User: The target is a cyclic nucleotide-binding protein from Pedobacter.

Target sequence: MKITETDSRKTRLESILRNEIIPKLEAIMGPIKESCIETLMENCKLKAVIKDQYIEEGGSFEDGNMHYLHSGIARSCYYDPDIDKPIISRIWKKQEVMFDVNSFVNSGIRTEAIQMLEDGELISISYYSLKHILETYPKMLLLLLYLQAEREKHNKFYQHLLKLTVEERVRLYLNDNPTLCNRINKDCIALHLGISRSKFSSAYTLYKQQKDAQTA

Starting nanobody sequence: EVQLLESGGGLVQPGGSLRLSCAASGFLFEYSNMSWVRQAPGKGPEWVSGINAVGGATYYADSVKGRFTISRDNSKNTLYLQMNSLRAEDTAVYYCAKPDGWPFSTDFEYRGQGTLVTVSS

Structure prediction before any mutation:
Amino acid sequence: MKITETDSRKTRLESILRNEIIPKLEAIMGPIKESCIETLMENCKLKAVIKDQYIEEGGSFEDGNMHYLHSGIARSCYYDPDIDKPIISRIWKKQEVMFDVNSFVNSGIRTEAIQMLEDGELISISYYSLKHILETYPKMLLLLLYLQAEREKHNKFYQHLLKLTVEERVRLYLNDNPTLCNRINKDCIALHLGISRSKFSSAYTLYKQQKDAQTA
Amino acid sequence: EVQLLESGGGLVQPGGSLRLSCAASGFLFEYSNMSWVRQAPGKGPEWVSGINAVGGATYYADSVKGRFTISRDNSKNTLYLQMNSLRAEDTAVYYCAKPDGWPFSTDFEYRGQGTLVTVSS
């Protein structure tokens, strides 16, 4: 038997699963059977990904995945022909689970793409395998409920931001995402916040001046 | 500017109680998960308790479950930790934290300066 990089990758996947993911799941749903952990090991894949790579594209249920973002930054996006601009519906940070519960449970037609904004690493599971796990270990449905509740909270936060002035919107968003401007293109942030590049630049200058005054 | 200002620490005998408060400003408190993290002298940070934004779900480390109660008042932008049946091993600096996502992680975007709790006879 050739003990190579494949064995090392399987060991790394198991370490991340047992040390990072399982504790989070157990906080949601209580103790998880060893058989369930083994099934996750058999069906999850550790993937290295690079900046600008698309990790999800719109399409059928059979092509869908749920992704744990172990490292990197990603965005969910789609194109609205009425606006003639891409819409960035979400910017994802490390340790978040990139998953559209609605497409998984209702129709399987996925309308958004997910693109990496920097190099990273994912743990991915196909919709098919996820469905099998949920049928075999129904307690895992609590994960879906948790993820949907978190999505709804994020959407209400975003709706609140859109009611604010440009200056307040930028300030509150960057306060919630303090490293983002150093890591990704500011045009992406402006597009996500629904403001022009020039208005974002002006608000960002004010934000930086206020931050510098508070720390001087 | 995001600020988290802890208060309520002090010296207490074993078996005693303290209530910690954390005044939050500079962010939309009602949309943020919150947590308490503690750090004993010479040790790394230890997550103590977490609460989701709507206040319906609370989470506790096994070491404090049944003794500590986390709560929040979104109208006052204030987070609380009621600590009962205190033990010497609870001695630590307690930090109010705005976590980076999950309310039961030691990864956080911001924390306050901390309030010292000393449990000794």

Advisor: All structures and binding effects here are computed, and confirming them would take experiments.

User: The binder's Trp102, in CDR3, lies against the target's Lys24, Ile28, Gln95, Val97 and Tyr146, and hydrogen-bonds to the Gln95 backbone. Is binding up, down or flat after W102Q?

Advisor: Down sharply, in the prediction. The variant has no reliably placed complex, so its contacts are unknown. Glutamine can donate a hydrogen bond, but probably cannot replace the indole's broad nonpolar surface.

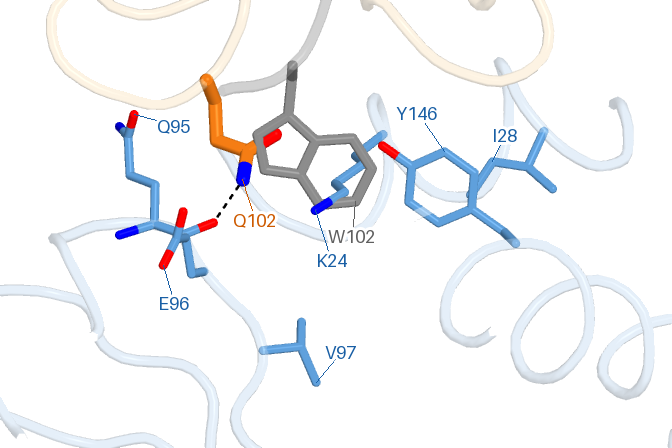
W102Q, with the old side chain gray, the new one orange and target residues blue, including Ile28, Gln95 and Tyr146. These views use one predicted model apiece and draw its polar contacts as dashes; the text goes by what most predictions agree on, which may be fewer bonds.

User: Asp107 in CDR3 hydrogen-bonds to the target's Gln95. True or false: D107N weakens the binder.

Advisor: True, predicted binding is much weaker, and the pose is uncertain. Asparagine could still form a hydrogen bond, which suggests that the charge matters, or that the loop needs both carboxylate oxygens.

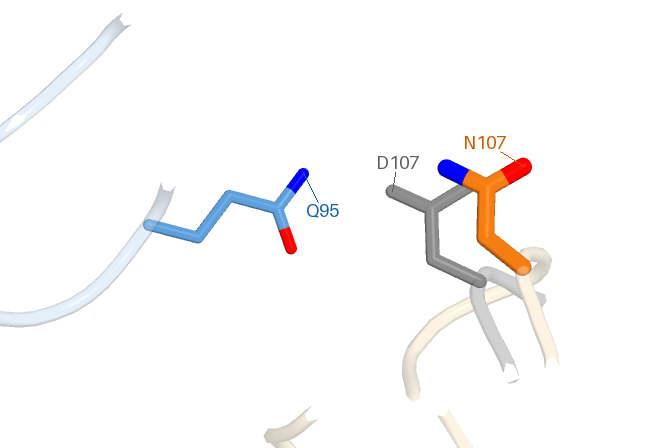
D107N beside the target's Gln95.

User: Leu28 in CDR1 nestles among the target's Phe157, His160 and Leu172. Were the binder to carry L28V, how would it fare?

Advisor: Likely far worse than the starting design. No dependable pose emerges, but valine is shorter and may fail to reach into this largely hydrophobic patch.

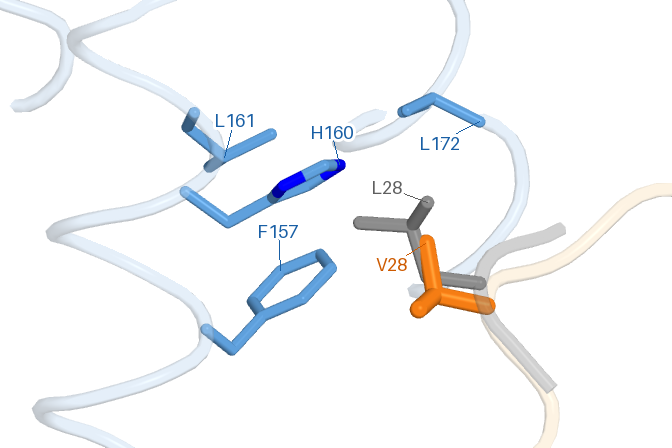
L28V with the target's Phe157, His160, Leu161 and Leu172.

User: Tyr31 in CDR1 rests against the target's Lys156, Phe157 and His160. Would the Y31E variant bind better or worse?

Advisor: Much worse, by prediction, with no clear placement on the target. An acid near lysine looks attractive, but apparently cannot make up for losing the ring's packing.

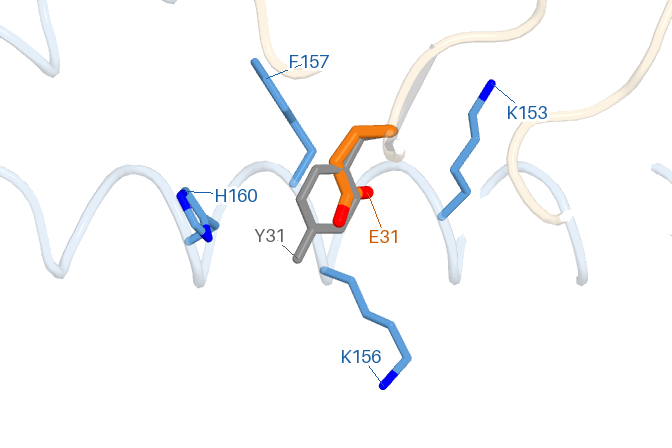
Y31E laid onto the earlier design's pose, with the target's Lys156, Phe157 and His160.

User: Phe104 in CDR3 contacts the target's helical Lys24, Ala27 and Ile28. True or false: F104W would outperform the best design so far.

Advisor: False, it is predicted to underperform, though less severely than the preceding variants. Its contacts are unresolved; the larger ring may fit poorly against this helix.

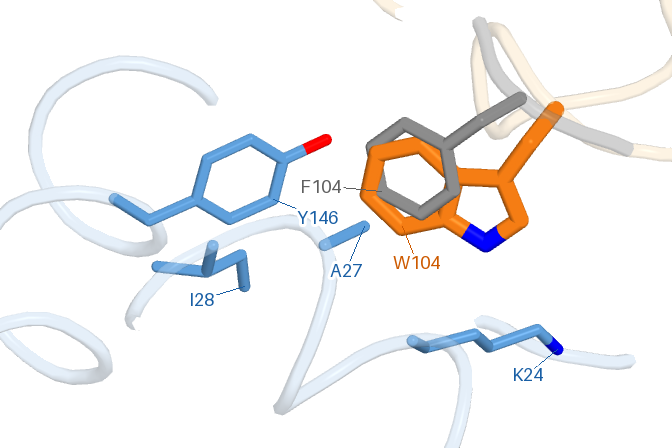
F104W with the target's Lys24, Ala27, Ile28 and Tyr146.

User: Asn33 in CDR1 only grazes the target's Glu150 and Lys153. Up, down or flat after N33Q?

Advisor: Down steeply, as computed, and without a trustworthy pose. Such light contacts do not explain so large a loss.

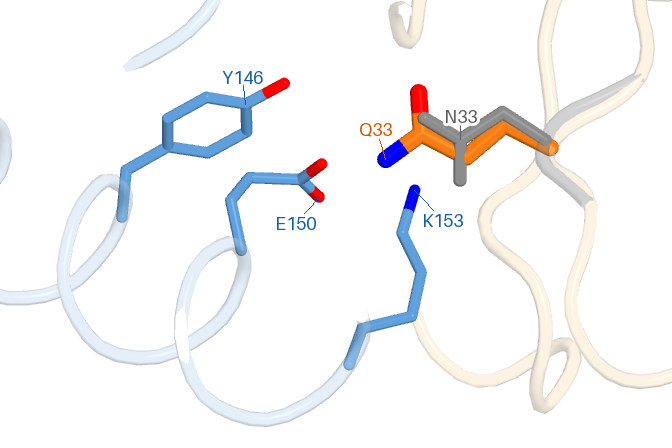
N33Q overlaid on the earlier design's pose, with the target's Tyr146, Glu150 and Lys153.

User: Tyr110 in CDR3 leans on the target's Asn175 and Pro178 and hydrogen-bonds to the Asn175 backbone. True or false: Y110V makes a weaker binder.

Advisor: True, it is modelled as far weaker, so the starting design still leads. The complex is ill-defined, but valine lacks both ring and hydroxyl and presumably forfeits their interactions.

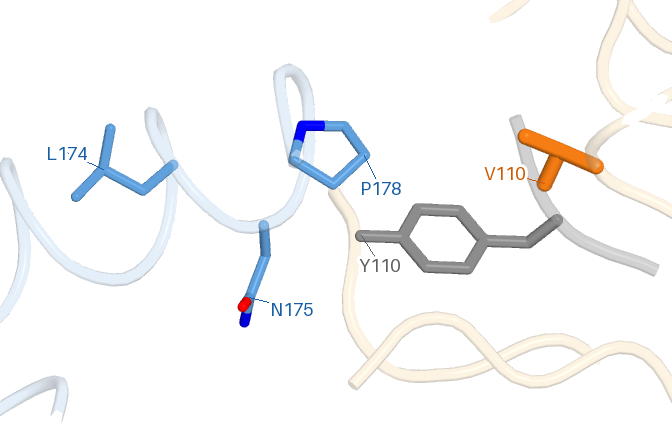
Y110V with the target's Leu174, Asn175 and Pro178.

User: Pro103 in CDR3 just brushes the target's Tyr146. How would a binder carrying P103V fare?

Advisor: Better than the starting design, the prediction says, and the change is carried forward. The Val103 backbone hydrogen-bonds to the target's Tyr146. Proline has no backbone NH and restricts loop shape, so the gain plausibly comes from freeing the backbone.

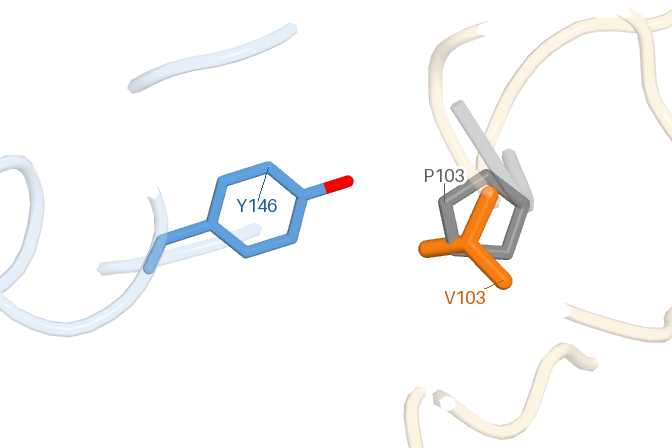
P103V beside the target's Tyr146.

User: Lys98 in CDR3 forms a salt bridge with the target's Asp176. Would the K98Y variant bind the target better or worse than the best design so far?

Advisor: Far worse than the Val103 design, by prediction, with no settled pose. Tyrosine cannot supply the positive charge that the target's aspartate seems to favor.

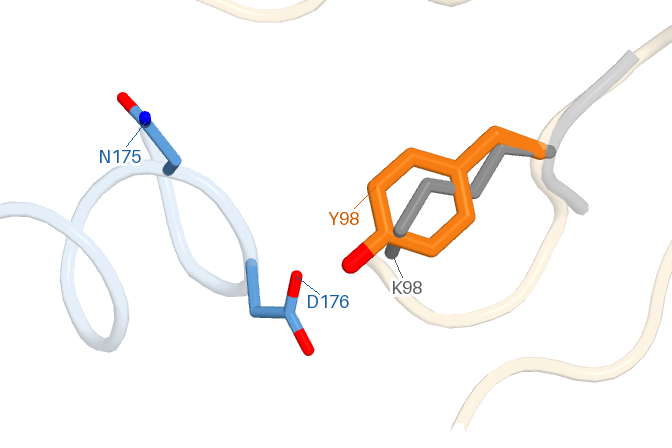
K98Y laid onto the earlier design's pose, with the target's Asn175 and Asp176.

User: Y31I replaces the binder ring that meets the target's Lys156, Phe157 and His160. True or false: this variant would outperform the best design so far.

Advisor: False, it is expected to fall far short, and its position is uncertain. With glutamate and isoleucine both losing, the site appears to want a flat aromatic ring beyond mere hydrophobicity.

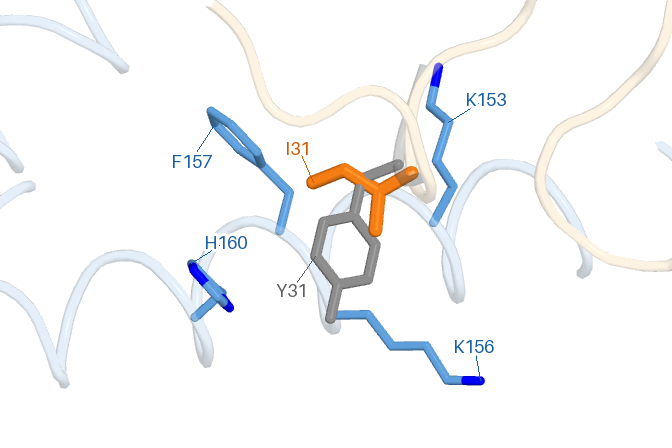
Y31I overlaid on the earlier design's pose, with the target's Lys156, Phe157 and His160.

User: And were the binder to carry L28T, replacing the leucine against the target's Phe157, His160 and Leu172?

Advisor: Likely far worse than the best design so far, with no reliable structure to inspect. Threonine shares valine's short, beta-branched shape and adds polarity, so both results point toward a need for leucine's reach.

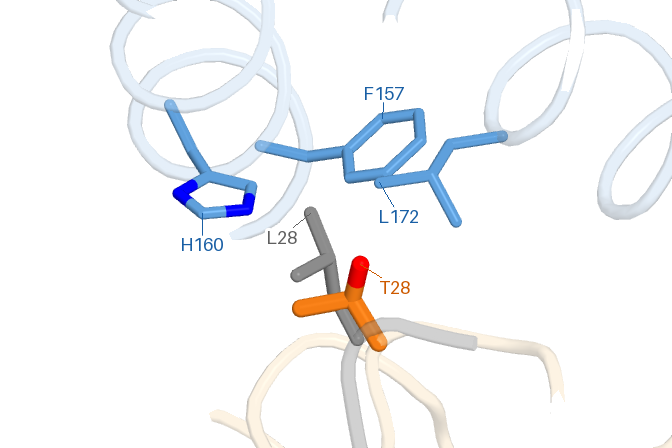
L28T with the target's Phe157, His160 and Leu172.

User: Asn52 in CDR2 makes only glancing contact with the target's Tyr146 and Glu150. Would the N52L variant bind better or worse?

Advisor: Much better, in the prediction, and it becomes the best design so far. Leu52 settles against the target's Tyr146, while the binder's Tyr59 gains contact with the target's Ile28. A nonpolar side chain probably suits the tyrosine ring better than an amide does.

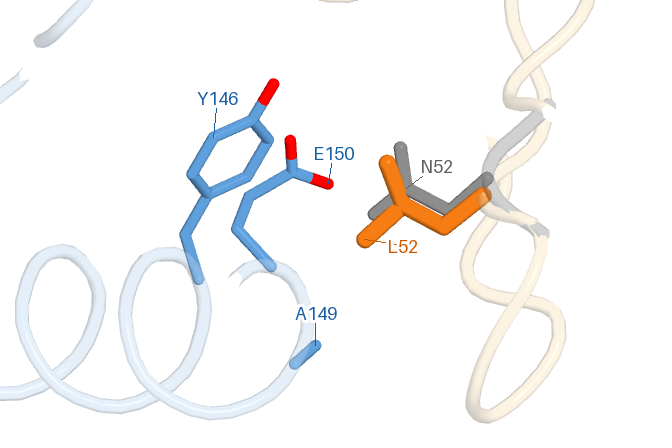
N52L with the target's Tyr146, Ala149 and Glu150.

User: Gly101 in CDR3 scarcely reaches the target's Glu150. True or false: G101F would outperform the best design so far.

Advisor: True, predicted binding improves, and the change is kept. Phe101 fits against the target's Glu96, Val97, Leu147 and Glu150, and its backbone hydrogen-bonds to Tyr146. The binder's Asp100 gains a backbone hydrogen bond to the target's Lys153, but now sits near the target's like-charged Glu96.

Two contacts present in the Leu52 design disappear: a hydrogen bond from binder Asn33 to target Glu150, and packing of binder Val103 against target Tyr146. Filling the space that glycine leaves empty seems to outweigh these costs.

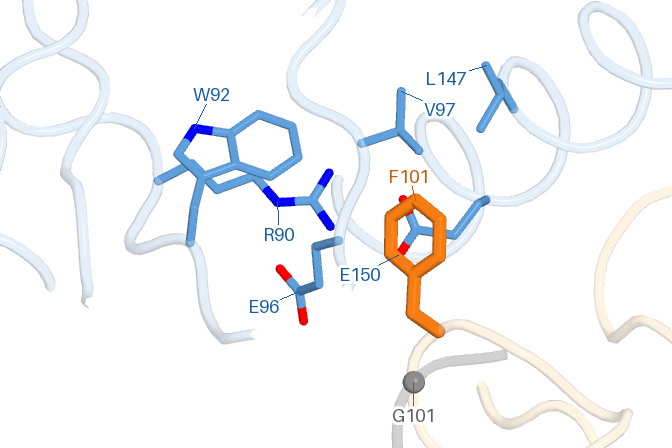
G101F with target residues including Glu96, Val97, Leu147 and Glu150.

User: F101Y adds a hydroxyl to that ring amid the target's Glu96, Val97, Leu147 and Glu150. Up, down or flat?

Advisor: Flat, as computed, so Phe101 stays. Tyrosine keeps the same contacts and adds a hydrogen bond to the target's Val97 backbone. That bond may only repay the cost of stripping water from the hydroxyl.

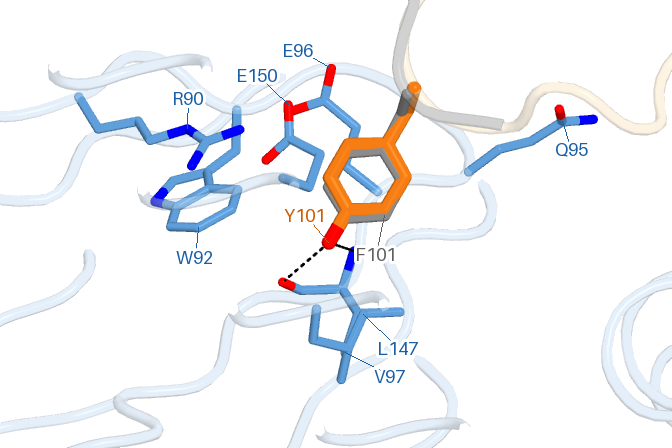
F101Y with target residues including Glu96, Val97, Leu147 and Glu150.

User: The binder's Leu52 sits against the target's Tyr146. True or false: L52F weakens binding.

Advisor: True, predicted binding is weaker, so Leu52 stays. Phe52 touches the target's Tyr146 and Ala149. However, the target's Lys153 loses its contact with binder Ala53 and its hydrogen bond to the binder's Asp100 backbone, and framework Glu1 parts from the target's Gln214. The bulkier ring may nudge the binder out of position.

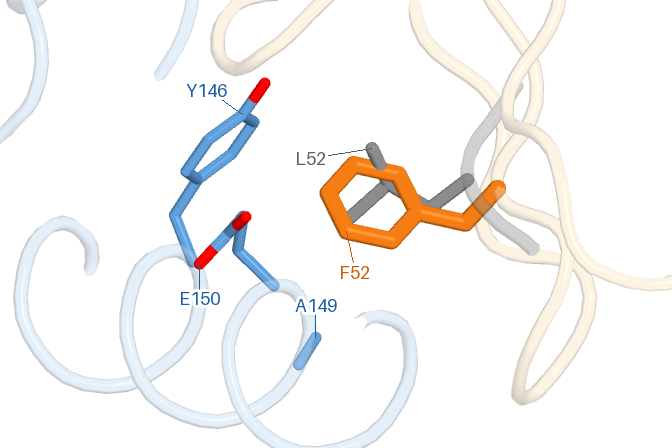
L52F with the target's Tyr146, Ala149 and Glu150.

User: Which design ranks best overall?

Advisor: The N52L/G101F/P103V variant, which has a confidently modelled interface and is predicted to bind far better than the start.

Its sequence: EVQLLESGGGLVQPGGSLRLSCAASGFLFEYSNMSWVRQAPGKGPEWVSGILAVGGATYYADSVKGRFTISRDNSKNTLYLQMNSLRAEDTAVYYCAKPDFWVFSTDFEYRGQGTLVTVSS

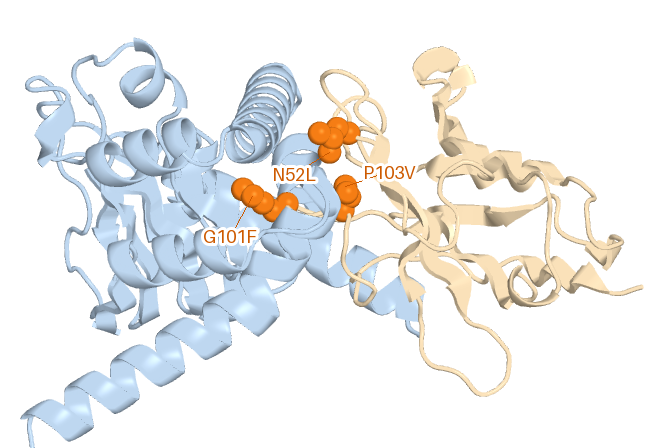
The final complex, with the target pale blue, the binder pale orange and the N52L/G101F/P103V side chains as orange spheres.

User: What does this target want from a binder?

Advisor: The predictions favor an aromatic CDR3 over the surface around the target's Ile28, Val97 and Tyr146: phenylalanine or tyrosine at binder position 101, tryptophan at 102 and phenylalanine at 104. Beside the target's Tyr146, they prefer valine to proline at binder position 103, and a medium-sized nonpolar residue, leucine, at 52.

In CDR1, they favor the reach of Leu28 and the ring of Tyr31 against the target's Phe157 and His160. The binder's Lys98 supplies a positive charge for the target's Asp176, and its Tyr110 a hydrogen bond for the target's Asn175 backbone. The binder's Asn33 and Asp107 also look worth keeping, although neither is a prominent contact in the final complex.

The predictions argue against shortening the nonpolar anchors, removing the charges at binder positions 98 and 107, and enlarging side chains that already fit, as at 52 and 104.